# Designing a minibinder against a methyltransferase's DNA binding domain

The target is the DNA binding domain of 6-O-methylguanine DNA methyltransferase, a DNA repair protein, from Planctomycetota. The site combines a helical surface bearing arginines with a neighboring stretch rich in prolines and polar side chains.

Target sequence: MLTEFQLKMENAVLGLRPGEVVSFGDIAAAAGRPAAARAAGRMLSQSMDTLPWWRVVYSDGQLPPCNPSVQAERLAEEGVQLAAFRVVRSPLGRFKK

Starting binder, 75 residues: SRLVPPEDVARVAAEFAREKGLDEIAAHLERMADVMPPMTPEKAFEIVRNYFSSYGLPSLGEEAVARLREYIESQ

Backbone model:
């Protein structure tokens, strides 16, 4: 059963566009709890079939260690630039330059 | 249906990586606990194996899995 906070996080992730990369903290903040980045990560790890989870990374651009090669491939297809499983630059979002 | 804390998976895998001189990999593995729920041993093995394979280190991945299995069996 999803709480209002969890639903807001899910909606924030669903709103991400191709090439838009944000952090777990950005998702938690969009849902009203900026200090709850761990909750965003746990939500995404449990919803990988339904959400564009690959568009969410750590705030410094590093990919989570769970499926970094898959995530990197999907991000690269969307125009995101990476080095060694870390986002360097993205068209949209936190890493836009 | 025994679940393993992600903190334990991260710690054991990172300790193994550091023993092999792979400090950057170890630091990356330690962040697993930030985003993962408790998991089955089989899921934990899959994650660790796939992680090392993504770096082109499948043999070390199997060693890391063996280390994690020993830890889990000792609990």
């Amino acid at each position: 059963m999803l709480t209002e906070f969890q639903l807001k996080m899910e909606n924030a992730v669903l709103g991400l566009r191709p090439g838009e990369v944000v952090s777990f903290g950005d998702i938690a903040a969009a849902a009203g709890r900026p200090a709850a980045a761990r909750a965003a990560g746990r939500m995404l790890s449990q919803s990988m079939d339904t959400l564009p989870w690959w568009r969410v990374v750590y705030s410094d651009g590093q990919l989570p260690p769970c499926n970094p090669s898959v995530q990197a491939e999907r991000l690269a297809e969307e125009g995101v630039q990476l080095a060694a499983f870390r986002v360097v630059r993205s068209p949209l979002g936190r890493f836009k330059k | 249906s025994r679940l393993v804390p992600p903190e334990d998976v991260a710690r054991v895998a990172a300790e193994f990586a550091r023993e092999k001189g792979l400090d950057e990999i170890a630091a990356h593995l330690e962040r697993m606990a930030d985003v993962m729920p408790p998991m089955t041993p089989e899921k934990a093995f899959e994650i660790v194996r796939n992680y090392f394979s993504s770096y082109g280190l499948p043999s070390l991945g199997e060693e890391a899995v063996a280390r994690l299995r020993e830890y889990i069996e000792s609990q």

All structures and binding effects described here come from computation, not experiment. Each trial makes substitutions in the best design so far and is compared with it.

## Trial 1: H28R/Y55L

H28R/Y55L should come out far behind the starting design. The binder's His28, in helix 2, rests against target Gln62 and Pro65 and hydrogen-bonds to the Leu63 backbone, while its Tyr55, in helix 3, meets target Phe85. The variant has no reliable pose, and neither substitution can be blamed alone.

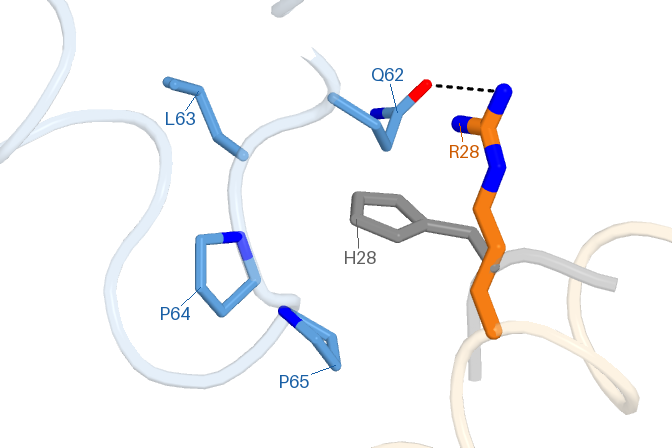
H28R near target Gln62, Leu63 and Pro65, with the old side chain gray, the new one orange and target residues blue. Only one of the repeated predictions is pictured each time, with dashes for its possible hydrogen bonds; the text follows the consensus of the predictions, so the two can differ.

## Trial 2: E7F

Here's the deal with E7F: it is predicted to bind far worse. Glu7, in the binder's helix 1, forms a salt bridge with target Arg38. Phenylalanine removes the charge and adds a bulky, greasy ring. Either could hurt, but there is no dependable pose to show how.

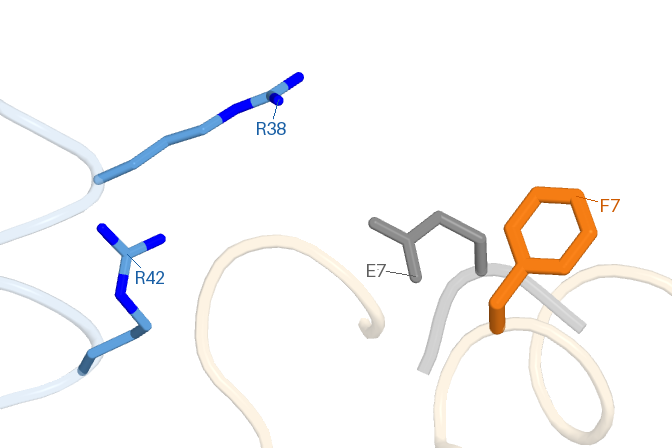
E7F beside target Arg38 and Arg42.

## Trial 3: R31V/M36Q

With R31V/M36Q, the binder is expected to bind far less strongly. Its Arg31, in helix 2, forms a salt bridge with target Asp60, hydrogen-bonds to Gln62 and leans on Tyr58. Its loop residue Met36 touches target Ser45 and Cys66. Valine cannot replace arginine's polar contacts, though the glutamine may also contribute. The variant cannot be placed with confidence.

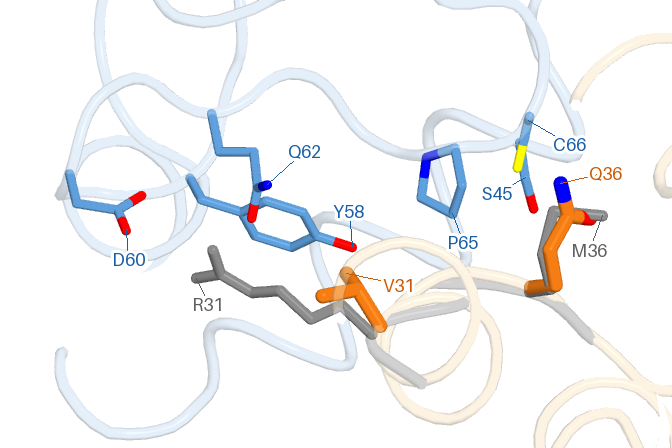
R31V/M36Q laid onto the earlier pose, near target Ser45, Tyr58, Asp60, Gln62 and Cys66.

## Trial 4: E7Q/R31H

Predicted binding with E7Q/R31H worsens sharply. Both replacements are polar, but they give up the charges that pair with target Arg38 and Asp60, and histidine lacks arginine's reach. That is a plausible cause, although no convincing complex emerges to check it against.

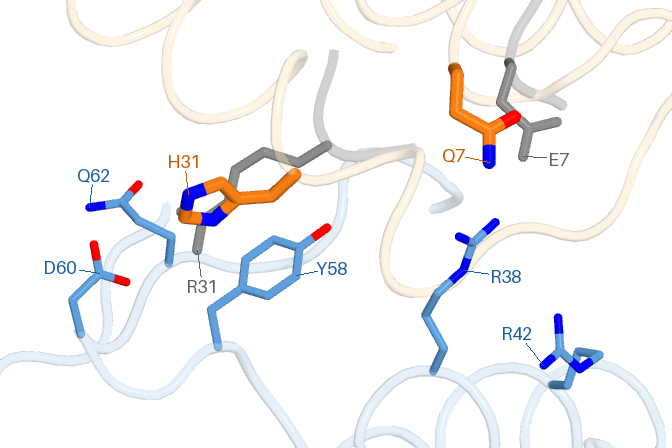
E7Q/R31H with target Arg38, Tyr58, Asp60 and Gln62.

## Trial 5: H28A/R31I

Next is H28A/R31I, modelled as a much looser binder. The binder's His28 and Arg31 both engage the target loop around Gln62. Alanine and isoleucine offer no side-chain hydrogen bonds, which may leave that loop without partners. Where this variant sits is uncertain.

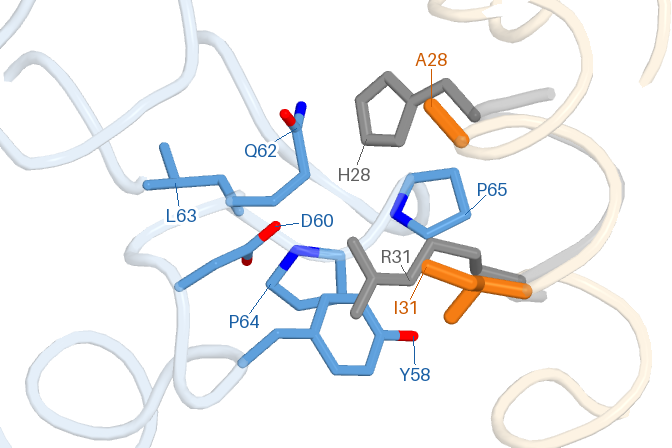
H28A/R31I near target Tyr58, Asp60, Gln62 and Pro65.

## Trial 6: M32L/V35L

If tested, M32L/V35L should trail the starting design by a wide margin. In binder helix 2, Met32 lies against target Pro65, and Val35 nestles among target Phe24, Gly41 and Tyr58. A larger leucine might crowd the space around valine, but two changes and no trustworthy pose leave that unproven.

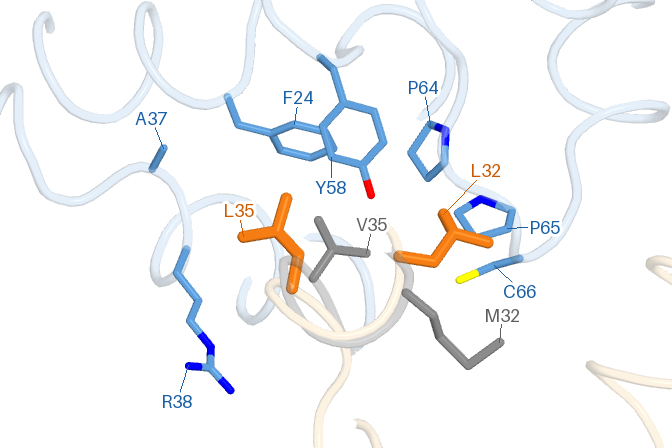
M32L/V35L laid onto the earlier pose, near target Phe24, Tyr58, Pro64 and Pro65.

## Trial 7: L29E/A33D

The story with L29E/A33D is weaker predicted binding. In binder helix 2, Leu29 only grazes target Pro65, and Ala33 hydrogen-bonds through its backbone to target Arg38. These contacts explain little, and the new pose is unresolved. The two acids might disturb the helix or its packing.

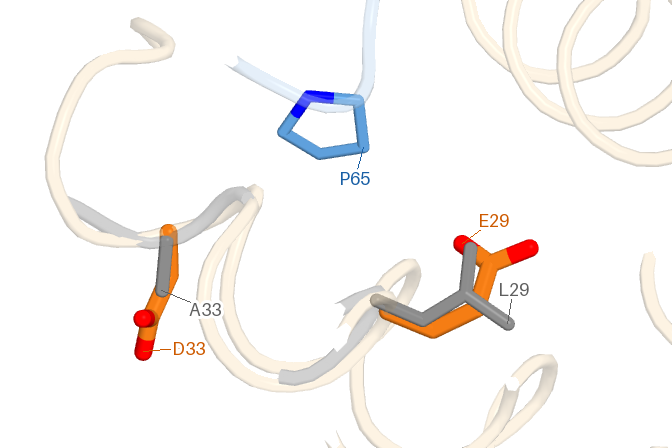
L29E/A33D with target Pro65.

## Trial 8: M32L/P37V

Given M32L/P37V, the binder is predicted to bind more strongly. Its Leu32 keeps methionine's contact with target Pro65. In the binder's loop, Pro37 only brushes target Ser45 and Gln46, whereas Val37 settles against target Arg42. Either substitution could supply the gain, and both carry forward. The result also casts suspicion on V35L in trial 6.

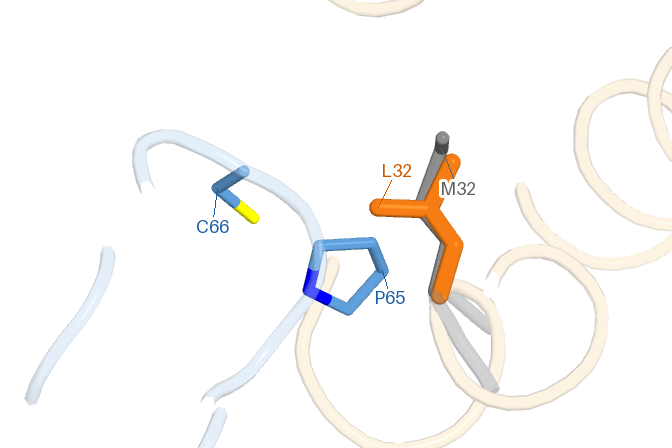
M32L beside target Pro65 and Cys66.

## Trial 9: Y51L

Modelled binding with Y51L holds about level. In binder helix 3, leucine covers target Pro65 and Pro68 as tyrosine does, and binder Ser54 gains a hydrogen bond to target Ser69. A nonpolar surface seems sufficient for these prolines. The substitution is not kept.

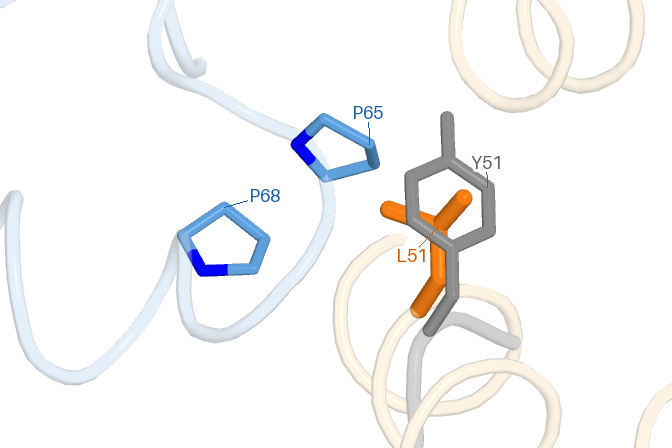
Y51L against target Pro65 and Pro68.

## Trial 10: E7N/V37A

Now comes E7N/V37A, a looser predicted binder than the best design so far. Binder Asn7 loses the salt bridge to target Arg38, and binder Ala37 scarcely reaches target Arg42. Arg38 also loses its bond to the binder's Ala33 backbone. New contacts, including a salt bridge from binder Asp34 to that arginine, apparently do not compensate.

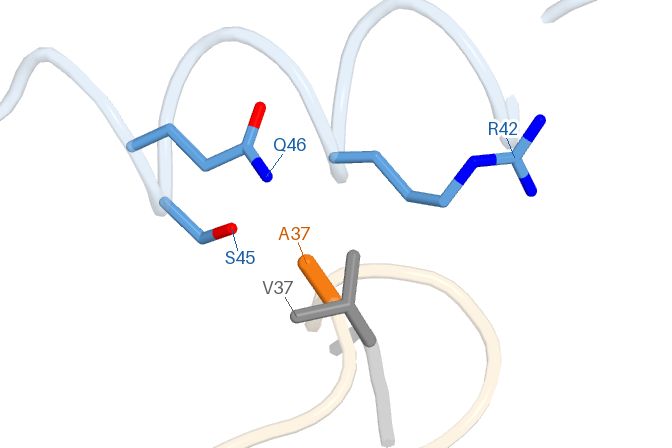
V37A near target Arg42, Ser45 and Gln46.

## Trial 11: N50D/Y51F

N50D/Y51F should come out ahead of the best design so far. In binder helix 3, Asn50 hardly meets target Asn67, but Asp50 sits against it and forms a hydrogen bond, perhaps because carboxylates are strong acceptors. Binder Phe51 still covers target Pro65 and Pro68, and binder Ser54 gains hydrogen bonds to target Ser69. Both substitutions carry forward, their separate shares unknown.

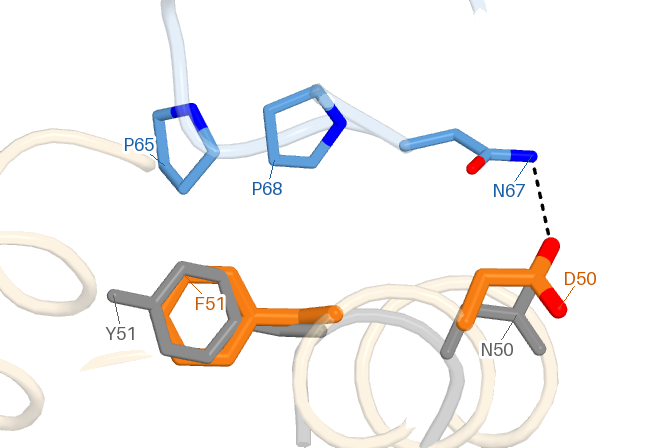
N50D/Y51F with target Pro65, Asn67 and Pro68.

## Trial 12: V37G

Here's the deal with V37G: it is predicted to bind better. Binder Val37 now rests on target Arg42 and Gln46, while glycine only skims Arg42, so contacts do not explain the gain. Glycine may let the loop adopt a more comfortable shape. It carries forward.

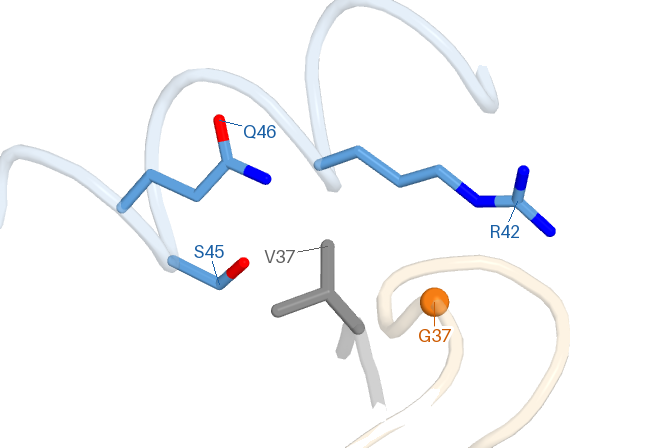
V37G near target Arg42, Ser45 and Gln46.

## Trial 13: S54Y

Edited by S54Y, the binder is expected to bind far less strongly. Its Ser54, in helix 3, hydrogen-bonds to target Asn67 and to both the side chain and backbone of Ser69. Tyrosine lies against target Pro68, Ser69, Ala72 and Phe85 but makes none of those bonds. Added contact seems a poor trade for a compact polar fit.

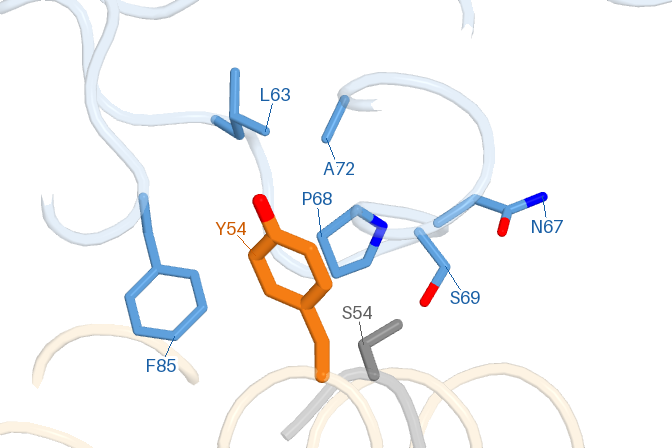
S54Y among target Asn67, Pro68, Ser69, Ala72 and Phe85.

## Trial 14: F51L

Computed binding with F51L stays about the same. Leucine again covers target Pro65 and Pro68, suggesting that an aromatic ring is optional. The salt bridge from binder Glu7 to target Arg38 disappears as packing appears elsewhere, so its loss alone may not explain trial 2. The binder keeps Phe51.

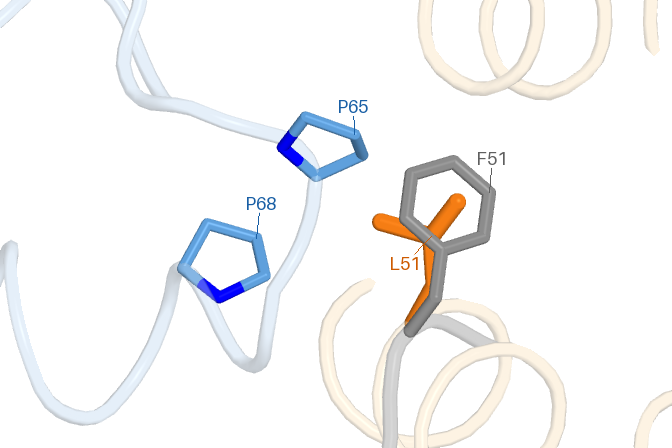
F51L against target Pro65 and Pro68.

## Trial 15: R31A/F51Y

The pair under evaluation is R31A/F51Y, and the prediction is a much looser binder, with no settled pose. Tyrosine at binder position 51 fits against the target prolines in earlier designs. The likelier culprit is therefore alanine, which cannot bond to target Asp60 and Gln62 as arginine does.

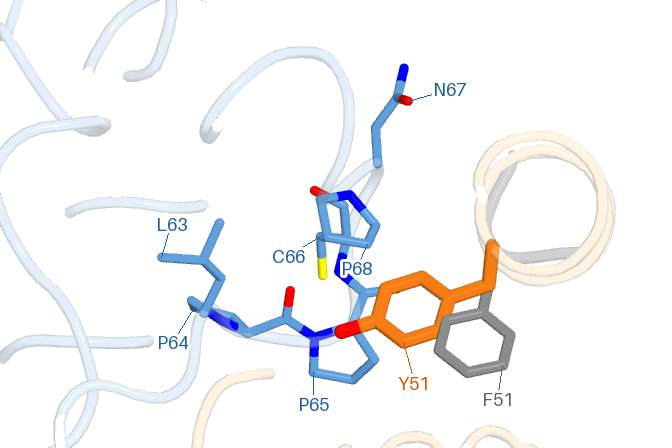
F51Y laid onto the earlier pose, near target Pro65, Asn67 and Pro68.

## Trial 16: D34N/I47A

If tested, D34N/I47A should fall far behind the best design so far. Binder Asp34, in helix 2, pairs with target Arg38 and touches Tyr58, while binder Ile47, in helix 3, only grazes target Pro65 and Cys66. Lost charge or poorer packing within the binder could be responsible, but the variant's placement is too uncertain to tell.

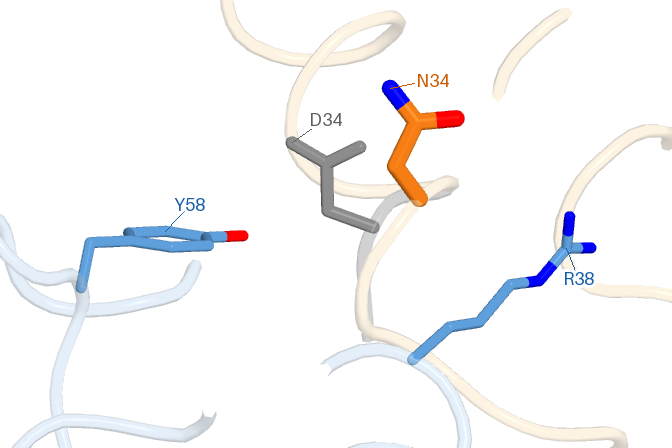
D34N beside target Arg38 and Tyr58.

## Trial 17: A33D/S54H

As for A33D/S54H, it is predicted to bind far worse. Binder His54 touches target Ser69 and Phe85 but loses serine's hydrogen bonds, echoing S54Y. The backbone bond from binder position 33 also shifts from target Arg38 to Arg42, and binder Glu7 loses its salt bridge, so both substitutions may matter.

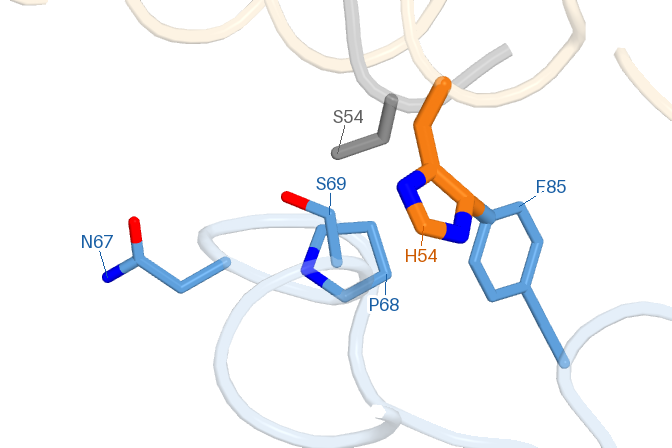
S54H among target Asn67, Pro68, Ser69 and Phe85.

## Trial 18: L29F/D50T

With L29F/D50T, the binder is expected to bind much more weakly. Threonine may fail to reproduce binder Asp50's hydrogen bond to target Asn67, and phenylalanine may be too bulky to replace binder Leu29, at the fringe of target Pro65. No reliable pose separates these possibilities.

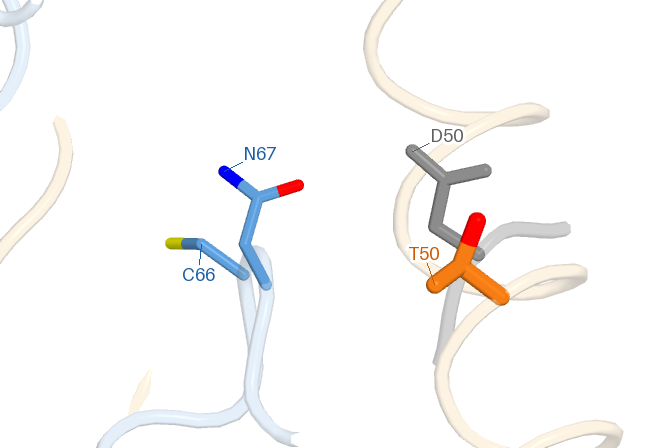
D50T beside target Cys66 and Asn67.

## The best design

The best design overall comes from trial 12 and carries M32L/P37G/N50D/Y51F. It is predicted to bind far better than the start, with a confidently modelled interface.

Final sequence: SRLVPPEDVARVAAEFAREKGLDEIAAHLERLADVMGPMTPEKAFEIVRDFFSSYGLPSLGEEAVARLREYIESQ

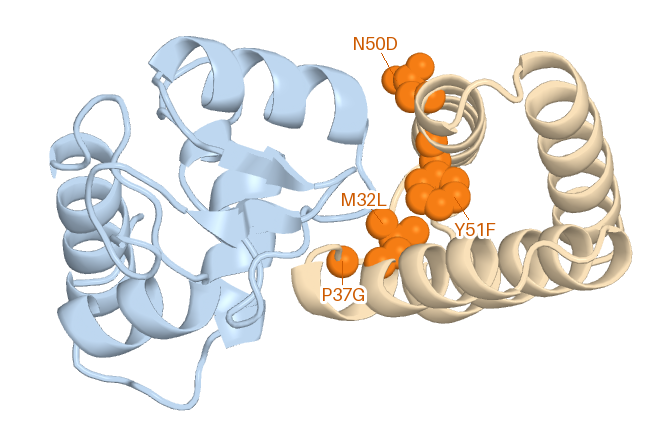
The final complex, with the target pale blue, the binder pale orange and side chains that differ from the start as orange spheres.

## What this target wants from a binder

Along binder helix 2, the predictions favor His28 and Arg31 facing the target loop around Asp60 and Gln62, nonpolar Leu32 on target Pro65, and compact Val35 against target Phe24 and Tyr58. The binder's acidic Glu7 and Asp34 complement target Arg38. In the binder's loop, Met36 meets target Cys66, and glycine is preferred at 37.

In helix 3, they favor Asp50 for target Asn67, a small hydrogen-bonding Ser54 for target Asn67 and Ser69, and Tyr55 against target Phe85. Either phenylalanine or leucine at binder position 51 suits the target's prolines.

The predictions argue most directly against large rings at binder positions 7 and 54. They also disfavor replacing the binder's His28, Leu29 or Arg31, putting aspartate at 33, neutralizing Asp34 or enlarging Val35, though that evidence comes from paired substitutions and is less certain for any one position.